# Reshaping a minibinder against a NadR/Ttd14 AAA domain

The starting design was a helical minibinder of 77 residues, set against a NadR/Ttd14 AAA domain-containing protein from Chloroflexota. All structures and binding outcomes here came from computation, and none was measured.

Target: MRPRKPVKQAQQEKCPLIAVVGPCAAGKSLLVQALRARGYNAREVAQEHSYVPTMWQRVTHPDLLIYLDVSWQVACRRRPTDAGANWWAELSRRLRHARRHAHLYIHTDGLTPQEVLDRTLDFLKETIP

Starting binder: PSNGEWAKIEKELYEFGVRELNKLLEKYPEKAEKKEEFLKDIRFITKELLERMKEYGRSFEKAKEILKLLVKELVEN

Predicted complex (target, then binder):
Amino acid sequence: MRPRKPVKQAQQEKCPLIAVVGPCAAGKSLLVQALRARGYNAREVAQEHSYVPTMWQRVTHPDLLIYLDVSWQVACRRRPTDAGANWWAELSRRLRHARRHAHLYIHTDGLTPQEVLDRTLDFLKETIP
Amino acid sequence: PSNGEWAKIEKELYEFGVRELNKLLEKYPEKAEKKEEFLKDIRFITKELLERMKEYGRSFEKAKEILKLLVKELVEN
């Protein structure tokens, strides 16, 4: 019987890095947790906190970018806050480059976390062999 | 590296970013009133770079190269 190949090398070759970005309250953490539970190399990137629009790309260098969007109205409903429309406009400005370059865009206003996950899994099945 | 060494690396990386910012503000003195805003962003970017150094094994020199590019983009855009 021949020795088995190291599992570590095979996993590295087949494990693309997935970055998830988007406004506050878009469901990034829930999606990342669900993807990691299924063995995906996923992480949240806090692009909404930096005025450098390319920060996500230059710092994280992901293979795939997922953008989870939400309207201000729905975001405030999900997480009530004192932050006003000006703050929300600044988030949008910080996120503009990531939004334009996303491989998957999901507008989450009318979607459950499970529906967001299901759409993401469909995308990943089509994109990662 | 130990926790103390990561704290030292974080400080050195941040200070490098500040030096790059100061050079750019000499070139663009009209941007100097935004210095506090820039410093906050550089602090945040430094923390993100530190986490990637831990996770990826990225070198300190590569992290400095990335930080320099991001500080330039921050000031010039």
């Amino acid at each position: 019987m021949r020795p088995r190949k190291p599992v570590k090398q095979a996993q590295q070759e087949k494990c693309p890095l997935i970055a998830v970005v988007g406004p506050c309250a878009a469901g990034k953490s829930l999606l990342v947790q669900a993807l990691r539970a299924r063995g995906y190399n996923a992480r949240e990137v806090a692009q909404e906190h930096s005025y450098v629009p390319t920060m996500w790309q230059r710092v994280t260098h992901p293979d795939l970018l997922i953008y989870l969007d939400v309207s201000w109205q729905v975001a405030c409903r999900r997480r009530p806050t004192d932050a006003g429309a000006n703050w929300w406009a600044e988030l949008s400005r910080r996120l503009r480059h990531a939004r334009r370059h996303a491989h998957l865009y999901i507008h989450t206003d009318g979607l459950t976390p499970q529906e967001v996950l299901d759409r993401t899994l469909d995308f990943l099945k089509e994109t990662i062999p | 590296p130990s926790n103390g060494e990561w704290a030292k690396i974080e400080k050195e990386l941040y200070e490098f970013g500040v030096r790059e910012l100061n050079k750019l503000l000499e070139k663009y003195p009209e941007k100097a009133e935004k210095k506090e805003e820039f410093l906050k962003d550089i602090r945040f970017i430094t923390k993100e770079l530190l986490e990637r150094m831990k996770e990826y094994g990225r070198s300190f020199e590569k992290a400095k190269e990335i930080l320099k590019l991001l500080v330039k983009e921050l000031v010039e855009n």

Binder helix 2 ran from a target loop, where its D41 hydrogen-bonded to S50 and the Y51 backbone, to a target strand, where its E55 paired with R43. In the following binder loop, R58 reached the backbone of target V59. Helix 3 lay against target V52, T54, M55 and R58. Each variant was made from the best design so far, the baseline.

## 1. F44E/R58Y/L70F

Binder F44 lay against target A46, H49 and S50, binder R58 bonded to target V59, and L70 covered target V52, M55 and R58. The variant was predicted to bind far more weakly. It could not be placed reliably, and no single change could be blamed.

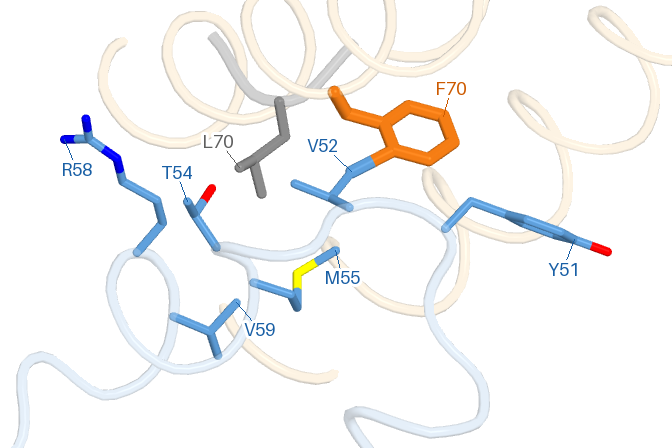
L70F beside target Y51, V52, T54, M55, R58 and V59, with the old side chain gray, the new one orange and target residues blue. In every panel, a dashed line is a polar contact in that particular model; the text follows the consensus of the predictions, so the two can differ.

## 2. L49F/R52G

Both binder residues touched target V59, and R52 sat near the like-charged target R43. By the score, the variant was inferior. F49 kept its contact, but G52 left target V59, and binder E48 replaced E55 as the partner of target R43. Losing the side chain may have outweighed any relief from repulsion.

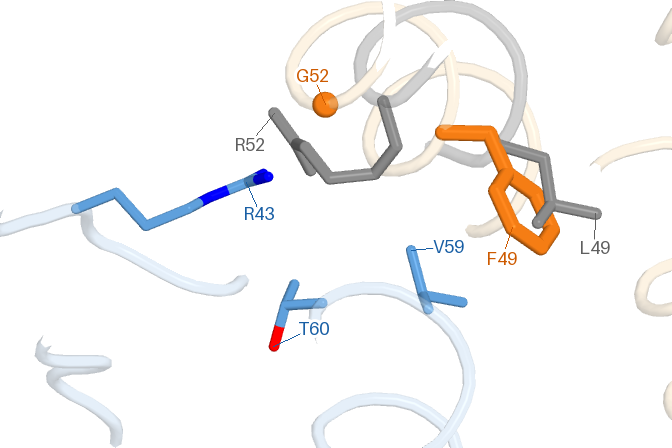
R52G and L49F with target R43, V59 and T60.

## 3. E12D/E37F/E51K

Binder E37 grazed target Y51, while E12 and E51 had no persistent contacts. Predicted to bind more tightly, this variant became the baseline. F37 now rested against target Y51, and D12 and K51 remained unengaged. Aromatic packing was the likeliest benefit, though the changes were not separated.

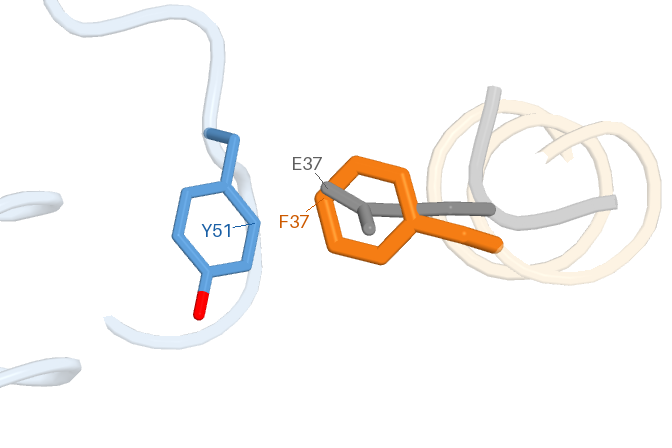
E37F beside target Y51.

## 4. R58F

Binder R58 donated a hydrogen bond to the backbone of target V59. With phenylalanine there, a weaker binder was expected. The ring only brushed V59, and its inability to make that bond probably contributed.

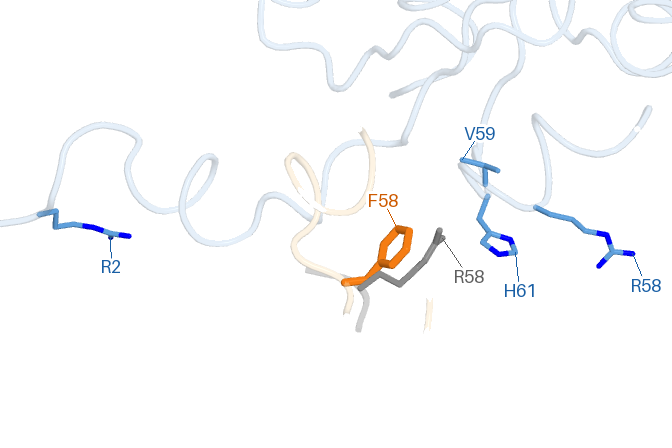
Binder R58F with target R2, R58, V59 and H61.

## 5. D41E/R58L/L70Y

Binder D41 bonded to target S50 and Y51, binder R58 to target V59, and L70 leaned on target M55 and R58. The combination was far inferior by the score. No dependable binding position emerged, perhaps because separate parts of the interface were disturbed at once.

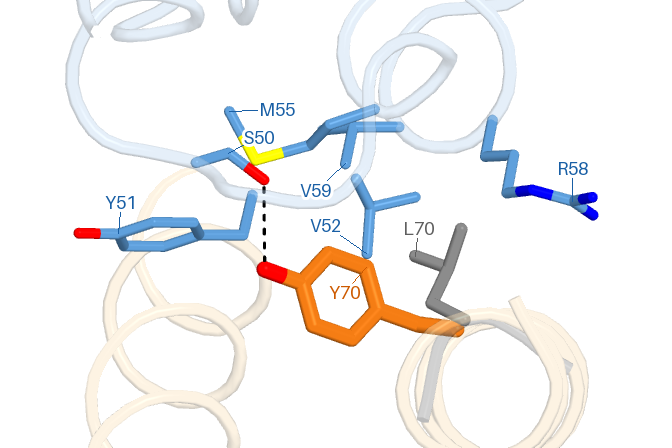
L70Y among target S50, Y51, V52, M55, R58 and V59.

## 6. F37M/R58L

Binder F37 rested on target Y51, and binder R58 held the target V59 backbone. Weaker binding was predicted. M37 preserved the packing, whereas L58 made no lasting contact, pointing tentatively to the loop change.

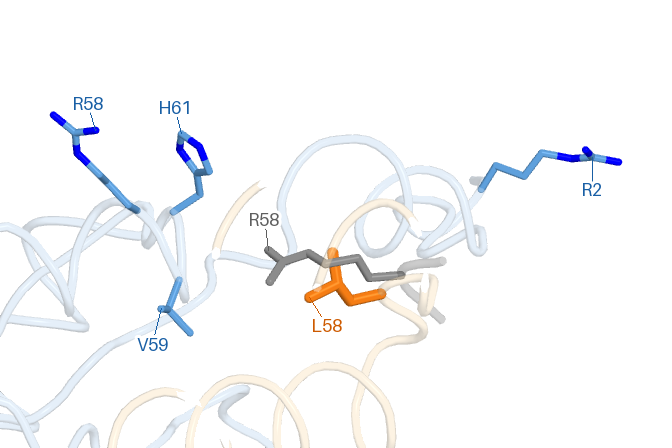
Binder R58L with target R2, R58, V59 and H61.

## 7. E55W/L74I

Binder E55 formed a salt bridge with target R43, and L74 touched target V52. This variant was expected to be a much weaker binder. Its placement was uncertain. Tryptophan cannot pair with a charge as a carboxylate does, but the branched isoleucine may also have hurt.

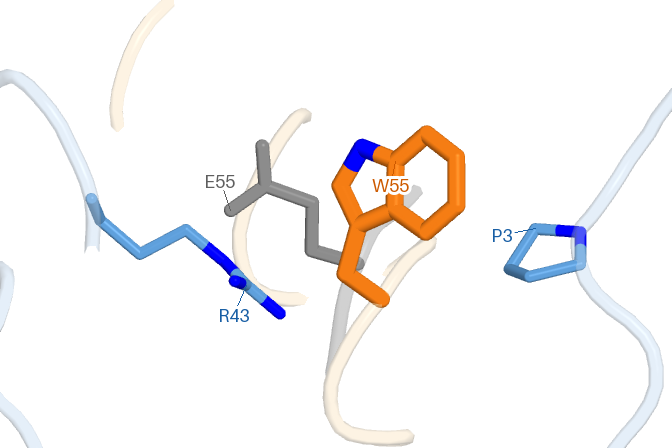
E55W beside target P3 and R43.

## 8. R58Y

This change again replaced the binder arginine bonded to the target V59 backbone. The result was inferior by the score. Tyrosine kept that bond, but binder E55 lost target R43 and binder Y56 lost its bond to target T60. Apparently a donor alone was insufficient, and arginine better suited the surrounding geometry.

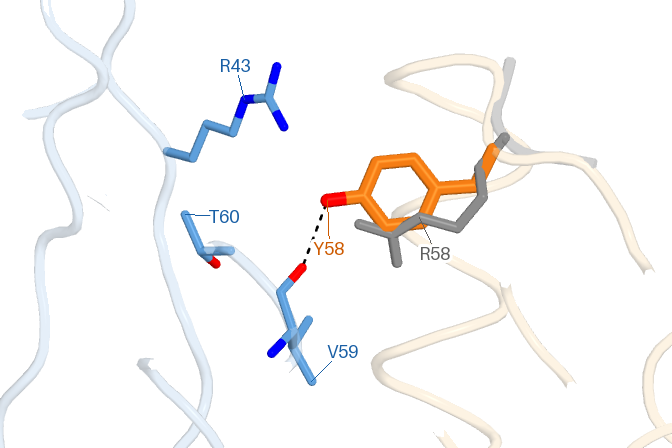
Binder R58Y with target R43, V59 and T60, the old binder superimposed on the new pose.

## 9. D41W/I45Y/R58Q

Binder D41 bonded to target S50 and Y51, I45 skimmed target S50, V52 and M55, and binder R58 bonded to target V59. The variant was predicted to bind much more weakly. W41 packed against target H49, Y51 and R94, and Y45 hydrogen-bonded to the target loop, while Q58 scarcely reached V59. The added contacts seemingly could not replace the original polar anchors.

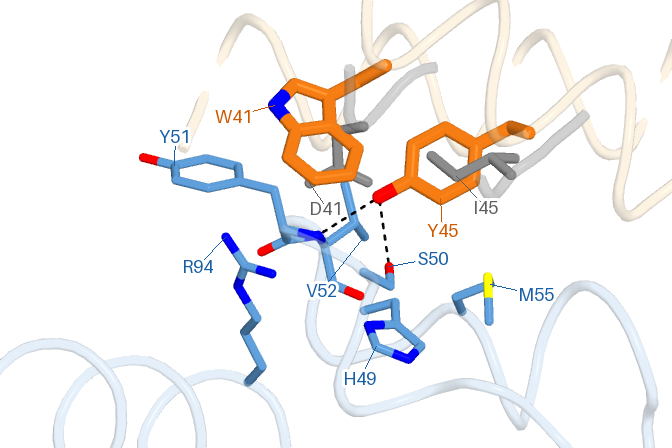
D41W and I45Y with target H49, S50, Y51, V52, M55 and R94.

## 10. F37E/R58F

Binder F37 and R58 engaged target Y51 and V59, respectively. By the score, this pairing was far inferior. Both replacements only grazed their partners. The drop exceeded that of R58F alone, suggesting that the ring at binder position 37 mattered in its own right.

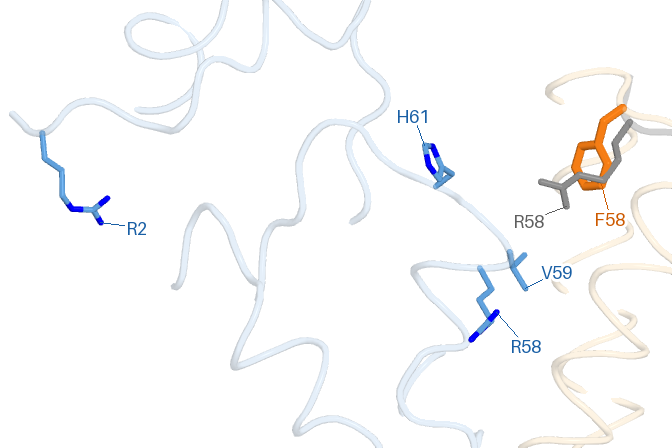
Binder R58F near target R2, R58, V59 and H61.

## 11. D41T/E55D/L74I

Binder D41 bonded to target S50 and Y51, E55 paired with target R43, and L74 met target V52. A much weaker binder was expected. D55 retained the salt bridge, but T41 lost the hydrogen bonds and I74 hardly met V52, making those two the likelier causes.

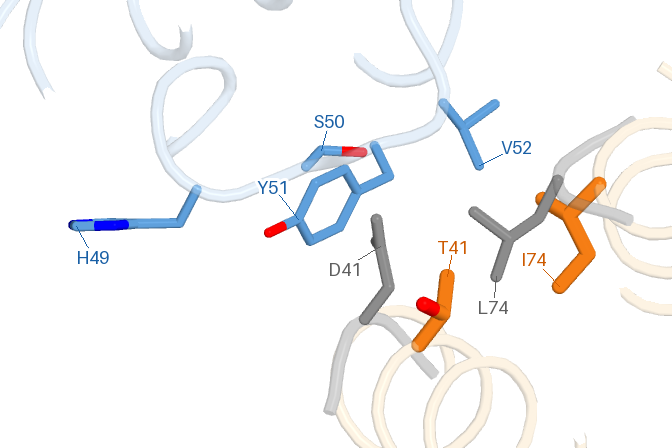
D41T and L74I with target H49, S50, Y51 and V52.

## 12. D41Y/G57R/S59E

Binder D41 held target S50 and Y51, while G57 and S59 in the binder loop had no regular partners. Far weaker binding was predicted, with no convincing docked arrangement. Losing the aspartate was a plausible cause, although replacing glycine could also have strained the loop.

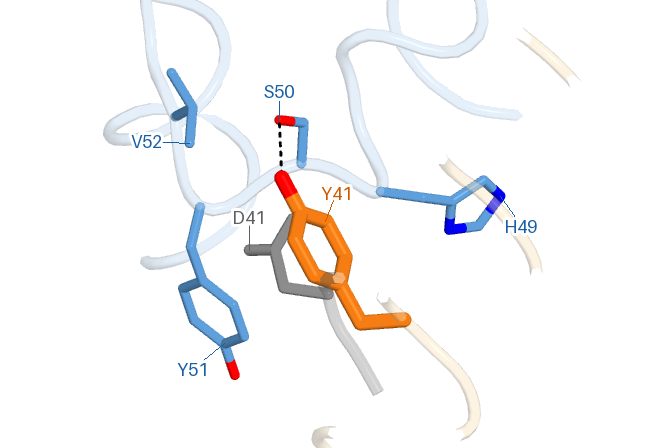
D41Y beside target H49, S50, Y51 and V52.

## 13. F44N

In the baseline, binder F44 lay against target H49. The asparagine variant was superior by the score and became the baseline. N44 still touched H49 and added a hydrogen bond to its backbone, suggesting that a small amide suited this spot better than a nonpolar ring.

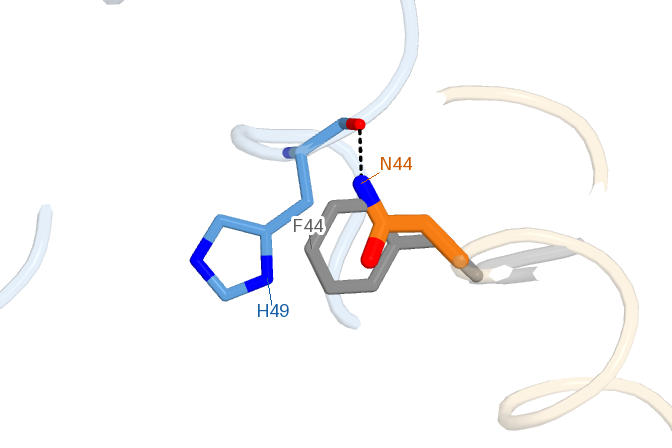
F44N beside target H49.

## 14. I66T

On binder helix 3, I66 leaned against target R58. The variant was predicted to bind more weakly. T66 kept the contact, so the pairing alone gave no explanation. A smaller, more polar side chain may have covered the arginine's aliphatic stem less well.

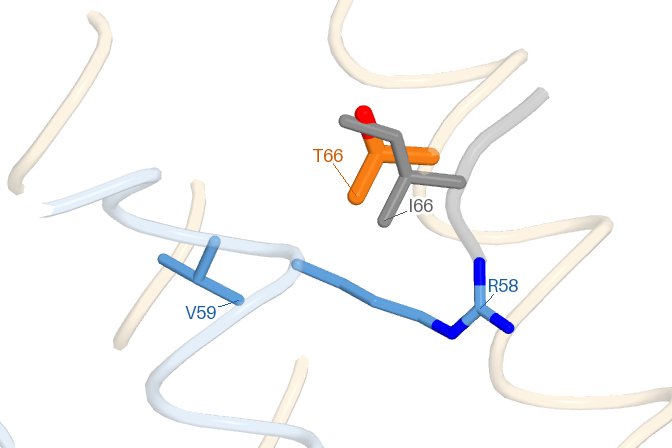
I66T with target R58 and V59.

## 15. R19K/F60E

Neither R19 on binder helix 1 nor F60 on helix 3 consistently touched the target. This design was expected to be a weaker binder. The replacements also stayed clear, leaving the result unexplained by contacts, though F60E might have unsettled the binder's fold.

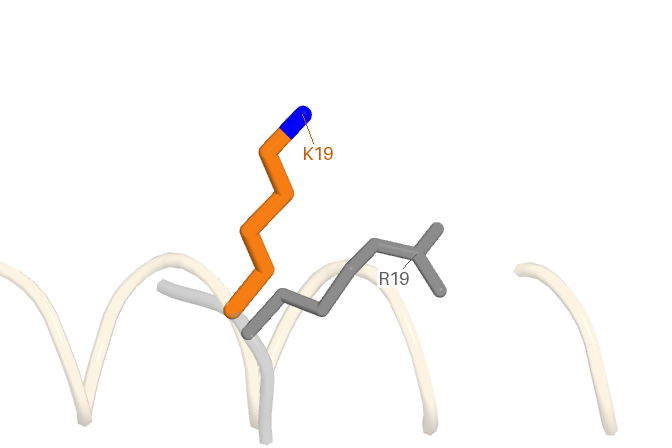
R19K, with no target residue near enough to draw.

## 16. F37E/N44F/R52E

Binder F37 touched target Y51, N44 bonded to target H49, and R52 lay on target V59 near R43. The variant was inferior by the score. E52 gained a salt bridge to target R43, but binder E55 lost its own. E37 also gave up close packing and F44 the backbone bond, so the charge reversal could not be judged alone.

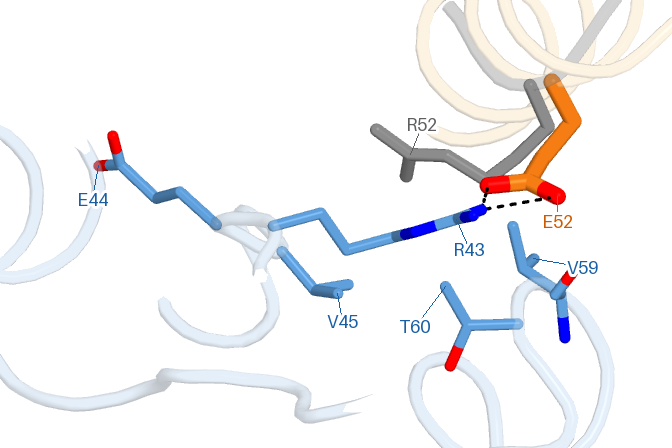
R52E with target R43, E44, V45, V59 and T60.

## 17. L70E

Binder L70 sat against target M55 and R58. With this single change, the design was predicted to bind far more weakly. No reliable pose remained. Despite the nearby target arginine, the site apparently needed nonpolar packing, and burying a carboxylate would be costly.

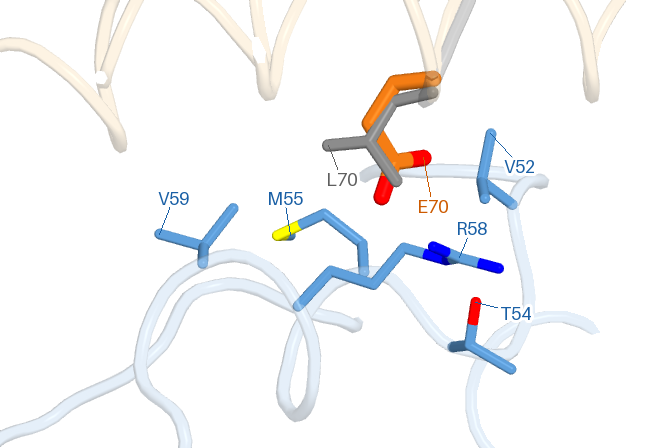
L70E with target V52, T54, M55, R58 and V59, the variant superimposed on the earlier design's pose.

## 18. F37Y/R58V/L70M

Binder F37 met target Y51, binder R58 bonded to target V59, and L70 touched target M55 and R58. A far weaker binder was expected. M70 spread across target V52, M55, R58 and V59, but binder Y37 and V58 both disengaged, which probably accounted for much of the loss.

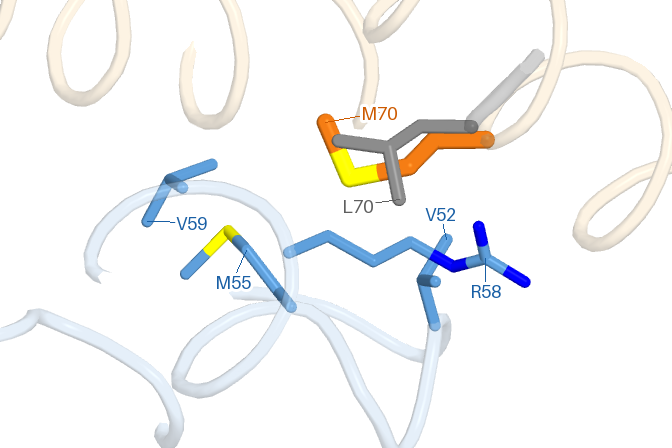
L70M with target V52, M55, R58 and V59.

## 19. T46I/E55D

Binder T46 had no stable target contact, and E55 paired with target R43. The variant was predicted to bind more tightly, and both changes were kept. D55 preserved the salt bridge, binder R52 now packed against target R43, and I46 stayed off the interface. The shorter acid may have allowed a closer fit, or isoleucine may have steadied the helix.

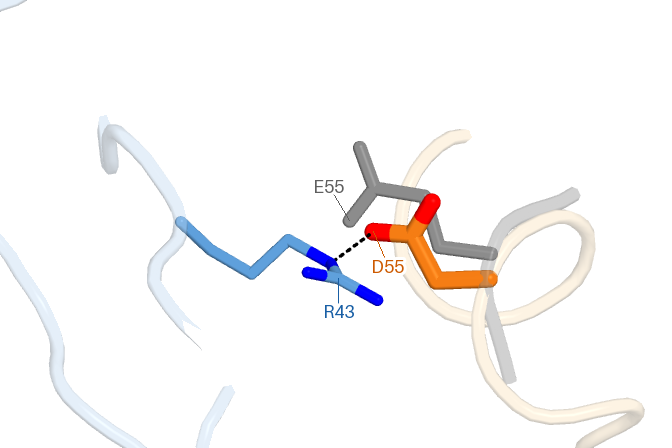
E55D beside target R43.

## The resulting design

The best design carried E12D/E37F/F44N/T46I/E51K/E55D. It was far superior to the start by the score, and its interface was modelled with confidence.

Final binder: PSNGEWAKIEKDLYEFGVRELNKLLEKYPEKAEKKEFFLKDIRNIIKELLKRMKDYGRSFEKAKEILKLLVKELVEN

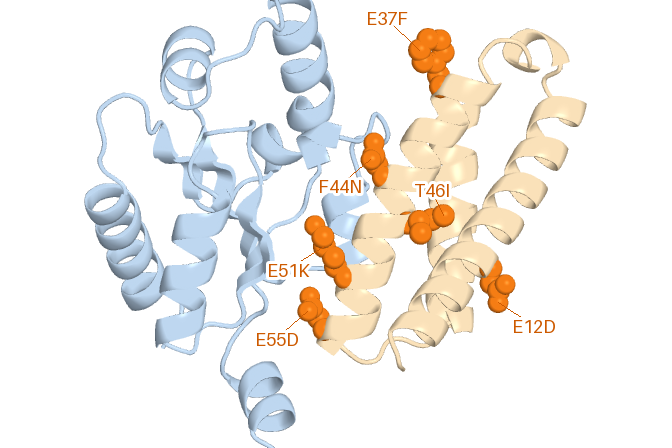
The whole final complex, with the target pale blue, the binder pale orange and side chains that differ from the start as orange spheres.

## What this target wants

Along the target's H49 to V52 stretch, the predictions favored compact hydrogen-bonding side chains, binder D41 and N44, with F37 against target Y51. Farther along, they favored an acid at binder position 55 facing target R43, and binder R58 reaching the target V59 backbone. On helix 3, they preferred aliphatic I66, L70 and L74 over target V52, M55 and R58. The evidence for binder positions 41, 55 and 74 came only from combined changes.

The predictions argued against replacing binder D41 or R58, since every variant that did so fell behind, and against an acid at position 70 or threonine at 66. Extra bulk and added contacts did not reliably help. The favored binder combined well-placed bonds to the target backbone with nonpolar packing beside them.